Q: The target is elongation factor 1-beta from the TACK group of archaea.

Target sequence: MGKVLVLVRLLPEDVETTPETLLERVKEKLPEIYEVLRHQAEPIAFGLQALRMIIAMPEEYIGGTNELEEILSQVQGVSQVDVLNVSRAL

Starting minibinder: NILEGVSPEAERVIREIFRLLLEALRHFTPREARTLYRINYRSVEKMARAGDLRKLRKWLRIVERDYREVMRAVRRGEPLPPRMQFLRR

A: All structures and binding changes here are computed predictions, not laboratory measurements.

Q: Binder Lys46, in helix 2, forms a salt bridge with target Asp14. What does Lys46→Tyr do?

A: It is predicted to diminish binding. Tyrosine finds no steady contact, and probably misses the positive charge that suits this acidic loop.

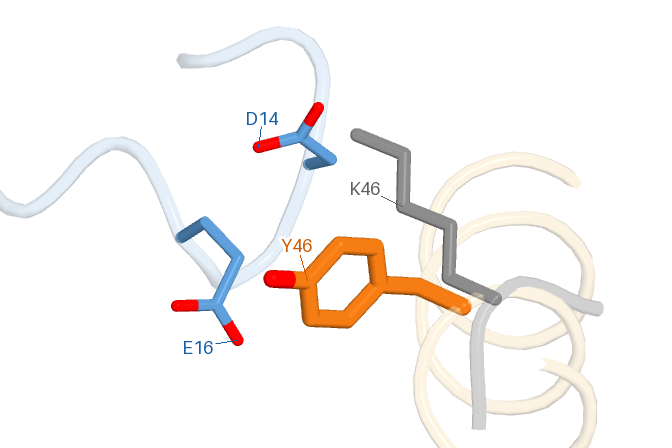
Lys46→Tyr near target Asp14 and Glu16, with the old side chain gray, the new one orange and target residues blue. Here and below, any dashes link polar atoms that lie close in one sampled model; some don't hold up in repeat predictions, and the text doesn't count them.

Q: What about Arg31→Phe/Val70→Ala? Arg31, in helix 2, grazes target Gln80, and Val70, in helix 3, packs against target Phe46.

A: This mutant ranks worse. Phe31 still only grazes Gln80, while the smaller Ala70 loses the target's ring. Reduced packing may matter, but neither substitution is isolated.

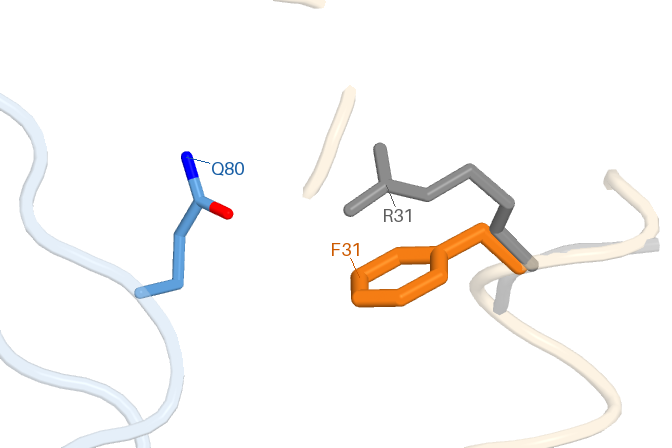
Arg31→Phe beside target Gln80, with the old binder overlaid on the new pose.

Q: In helix 2, Ile39 touches target Asp14 and Leu48, and Ser43 hydrogen-bonds to the backbone of target Val15. How does Ile39→Asn/Ser43→Val fare?

A: It ranks worse. Asn39 bonds to that backbone instead but leaves Leu48, Val43 only packs, and binder Lys46 loses its salt bridge. The new bond apparently cannot cover those losses.

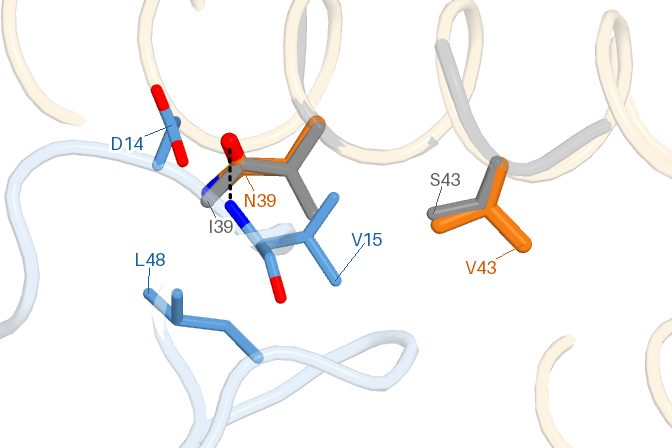
Ile39→Asn/Ser43→Val with target Asp14, Val15 and Leu48, the old binder overlaid on the new pose.

Q: And Ile39→Gly/Ser43→Asn, replacing the same packing and hydrogen bond?

A: The pair is predicted to diminish binding. Gly39 scarcely reaches the target, Asn43 rests against target Glu16, and the binder's Lys46 salt bridge disappears again. Glycine probably leaves a gap and may loosen the helix.

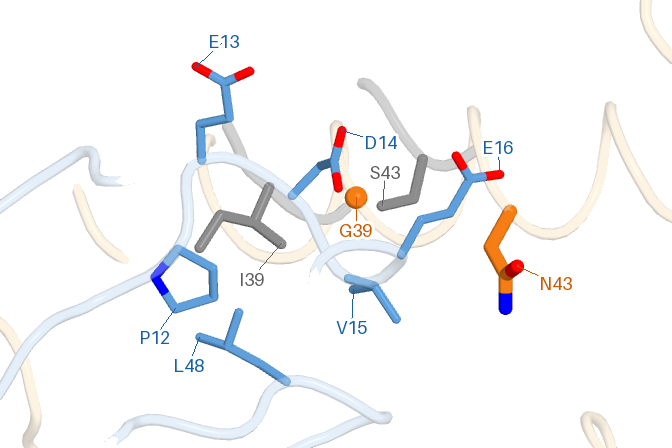
Ile39→Gly/Ser43→Asn with target Asp14, Val15, Glu16 and Leu48.

Q: In the binder's tail, Arg83 hydrogen-bonds to the backbone of target Ile44, and Leu87 brushes target Arg9, Gln80 and Asp82. What comes of Arg83→Tyr/Leu87→Phe?

A: It is predicted to boost binding and becomes the best design so far. Tyr83 packs on Ile44, and Phe87 extends its light contact to target Leu11. Either ring might help cover these hydrophobic strand residues.

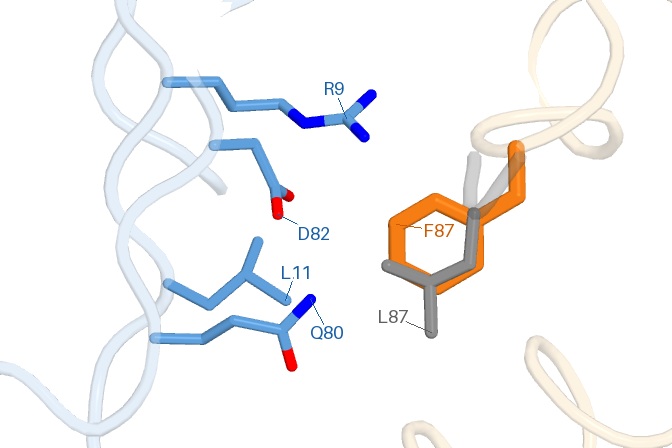
Leu87→Phe with target Arg9, Leu11, Gln80 and Asp82.

Q: Arg31 now forms a salt bridge with target Asp82. Asp66, in helix 3, packs on target Phe46 and bonds to its backbone. What about Arg31→Phe/Asp66→Ser?

A: The mutant ranks worse. Ser66 keeps both interactions, while Phe31 packs on target Gln80, making the lost salt bridge the likelier cause.

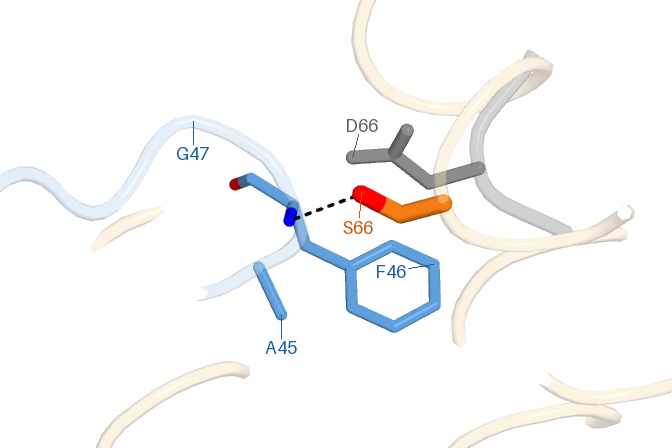
Asp66→Ser with target Ala45, Phe46 and Gly47.

Q: Asn40, in helix 2, hydrogen-bonds to the backbone of target Phe46. What does Asn40→His do?

A: It ranks better and is carried forward. Histidine keeps the bond and adds packing on target Val15 and Phe46. Binder Val63 and Val70 lose touch with Phe46, but a ring that both bonds and packs seems to outweigh that.

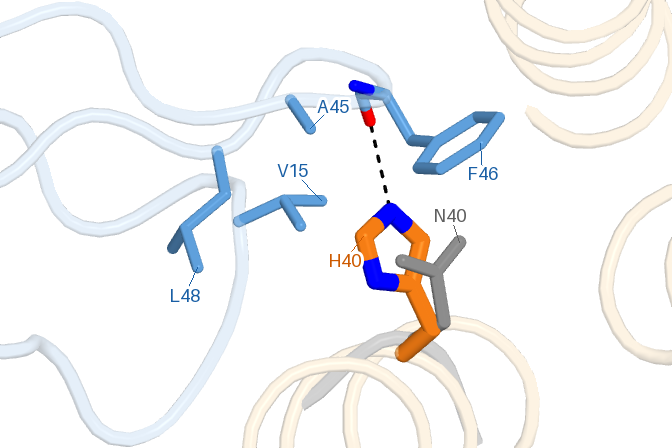
Asn40→His with target Val15, Ala45, Phe46 and Leu48.

Q: In helix 3, Ile62 packs on target Phe46, which Val63 now hardly reaches. How does Ile62→Phe/Val63→Leu compare?

A: It ranks worse than the best design so far. Leu63 reaches the ring, but Phe62 has no stable contact. The pocket may not accommodate the added bulk.

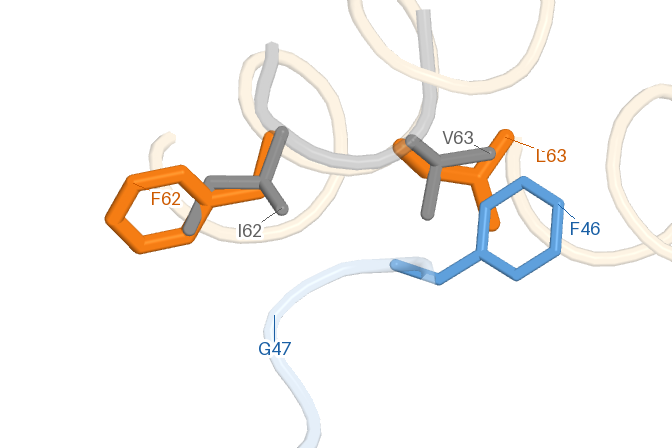
Ile62→Phe/Val63→Leu with target Phe46 and Gly47.

Q: Ile39 currently lies against target Leu11, Asp14 and Leu48. What happens with Ile39→Leu?

A: It is predicted to diminish binding sharply. Leucine keeps Leu48 but trades the others for target Glu13. Binder Arg38 loses a hydrogen bond to target Gln80, and binder Lys55 leaves target Glu16. These side chains are isomers, so shape evidently matters beyond hydrophobicity.

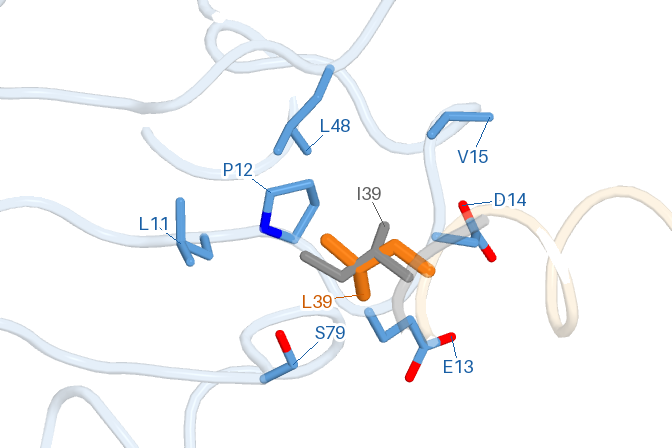
Ile39→Leu with target Leu11, Glu13, Asp14 and Leu48.

Q: What of Arg31→Thr/Ile39→Val, which alters that same packing and the residue paired with target Asp82?

A: It ranks far worse. Thr31 makes no lasting contact, and Val39 touches target Asp14, Val15 and Leu48 but not Leu11. Both the missing charge and the shorter reach could contribute.

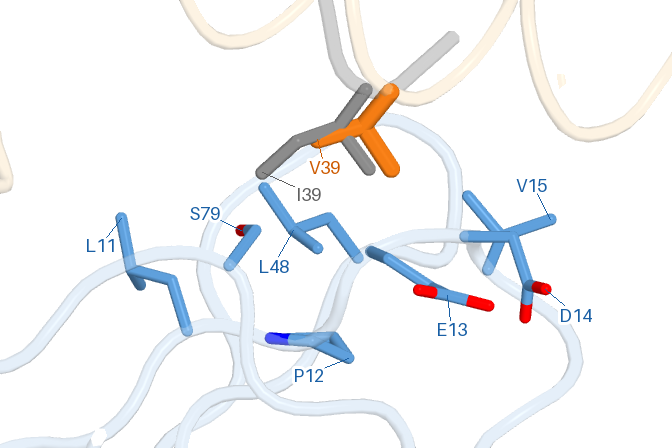
Ile39→Val with target Leu11, Asp14, Val15 and Leu48.

Q: Leu21, in helix 1, packs on target Phe46. Phe86, in the tail, packs on target Ile44 and bonds through its backbone to target Arg9. How does Leu21→Gln/Phe86→Leu do?

A: It ranks worse. Leu86 preserves both contacts, but Gln21 only skims Phe46, and binder His40 loses its hydrogen bond. A polar side chain probably makes a poorer wall for the target's ring.

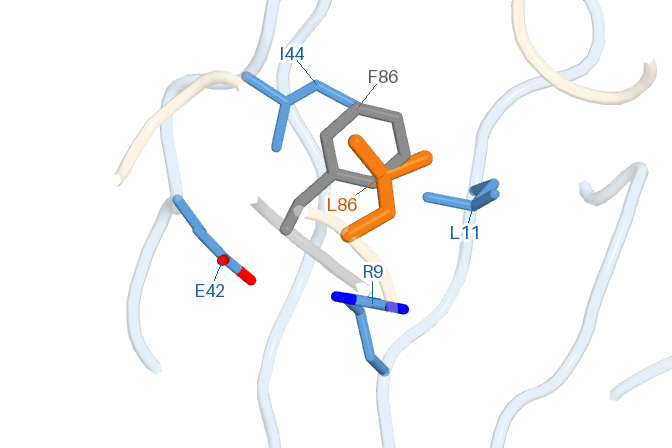
Phe86→Leu with target Arg9, Leu11, Glu42 and Ile44.

Q: Thr35, in helix 2, lightly touches target Leu11 and Gln80, and Ile62 packs on target Phe46. What about Thr35→Tyr/Ile62→Asn?

A: Together they are predicted to diminish binding greatly. Tyr35 packs on Leu11 and bonds to the backbone of target Pro12, but Asn62 barely meets Phe46, and binder Arg38 and His40 lose their hydrogen bonds. Tyrosine may displace the helix, or asparagine may weaken the pocket.

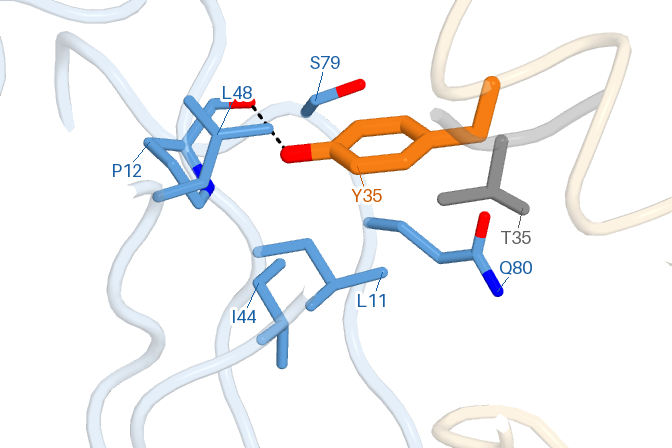
Thr35→Tyr with target Leu11, Pro12 and Gln80.

Q: Ala24, in helix 1, touches target Phe46, while Phe87 brushes target Arg9, Leu11, Gln80 and Asp82. What does Ala24→Ser/Phe87→Glu do?

A: It ranks about the same and is not kept. The small Ser24 still packs on Phe46. Glu87 has no steady partner, suggesting that the ring's light contacts are dispensable here.

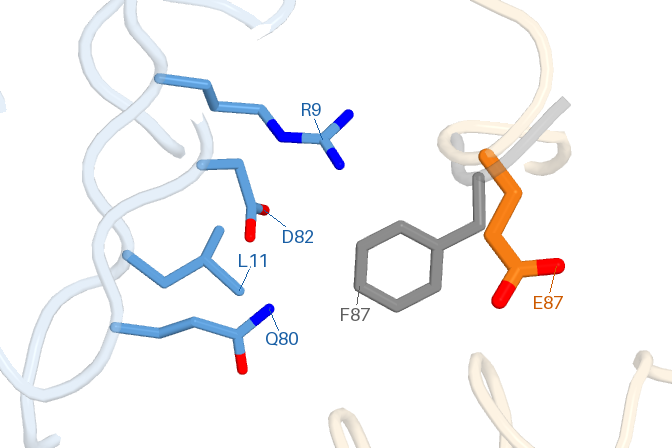
Phe87→Glu with target Arg9, Leu11, Gln80 and Asp82.

Q: And Ala24→Val/Arg31→Leu, at the positions meeting target Phe46 and Asp82?

A: This mutant ranks worse. Val24 still touches Phe46, but Leu31 makes no stable contact. The lost salt bridge is again a suspect, though crowding by valine is possible.

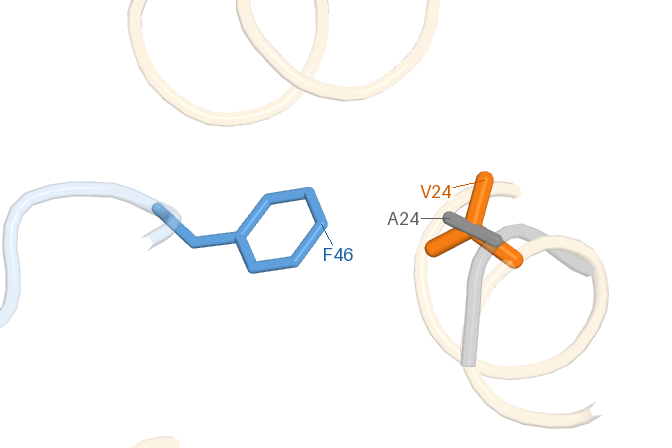
Ala24→Val beside target Phe46.

Q: Tyr67, in helix 3, grazes target Phe46, and Tyr83 packs on target Ile44. How does Tyr67→Phe/Tyr83→Phe fare?

A: Predicted binding is essentially unchanged, and the best design so far stands. Both rings keep their contacts, so the hydroxyls seem to add little.

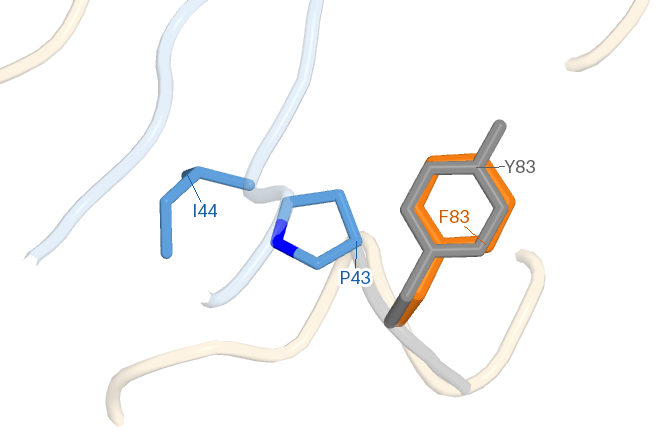
Tyr83→Phe with target Pro43 and Ile44.

Q: What about Ile62→Val, shortening a side chain that packs on target Phe46?

A: It ranks about level and is left behind. Valine still reaches the ring, as phenylalanine and asparagine largely fail to do, so a compact hydrophobic residue appears sufficient.

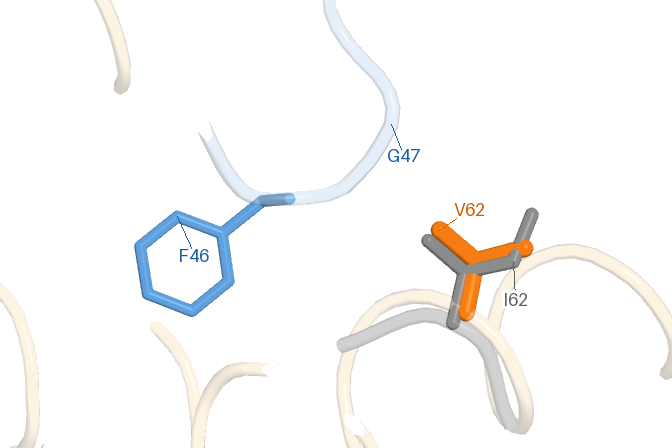
Ile62→Val with target Phe46 and Gly47.

Q: Trp59, in helix 3, packs on target Val15 and Gly47, and Tyr83 on target Ile44. What comes of Trp59→Leu/Tyr83→Arg?

A: It is predicted to boost binding, making it the best design so far. The restored Arg83 bonds to the Ile44 backbone. Leu59 only brushes target Val15 and Phe46, while binder Val63 regains Phe46. Less bulk may let the ring settle, but the substitutions cannot be credited separately.

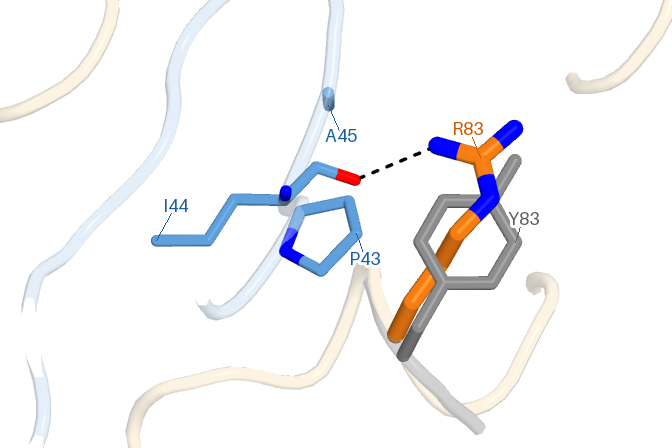
Tyr83→Arg with target Pro43, Ile44 and Ala45.

Q: Asp66 still packs on target Phe46 and bonds to its backbone. What does Asp66→Ser do alone?

A: It ranks about the same and is not adopted. Serine preserves both interactions, so the charge seems unnecessary. That supports suspecting Arg31→Phe in the earlier pairing, although the background differs.

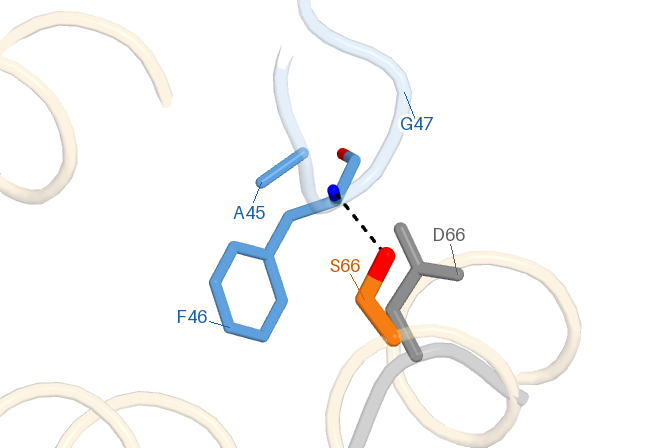
Asp66→Ser with target Ala45, Phe46 and Gly47.

Q: Which design is best overall?

A: The one carrying Asn40→His/Trp59→Leu/Leu87→Phe, with Arg83 as it began. It ranks far better than the start, with a confidently predicted interface.

Final sequence: NILEGVSPEAERVIREIFRLLLEALRHFTPREARTLYRIHYRSVEKMARAGDLRKLRKLLRIVERDYREVMRAVRRGEPLPPRMQFFRR

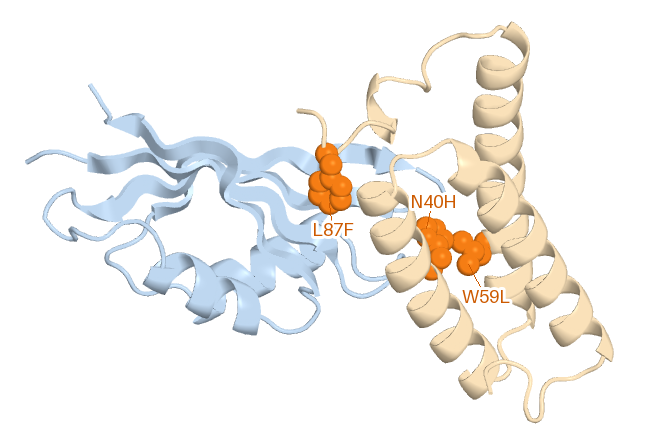
The final complex, target pale blue and binder pale orange, with side chains that differ from the start as orange spheres.

Q: What does this target want from a binder?

A: The predictions favor a mostly hydrophobic pocket around target Phe46, lined by binder Leu21, Ala24, Phe28, Leu36, Ile62 and Val63. Hydrogen bonds to that residue's backbone come from histidine at binder position 40 and aspartate or serine at 66. They favor isoleucine at 39 against target Leu48, and Ser43 bonded to the backbone of target Val15.

Positive binder residues suit the acidic surroundings: Arg31 pairs with target Asp82, Lys46 with Glu13 and Asp14, and Lys55 with Glu16. The binder's Arg83 and Phe86 hold the tail against target Ile44, while position 87 seems tolerant.

The predictions argue against reshaping binder Ile39 or removing the charge of Lys46. Less certainly, because these substitutions come only in pairs, they disfavor replacing Arg31, putting glutamine at 21, or placing bulky or polar residues at 62.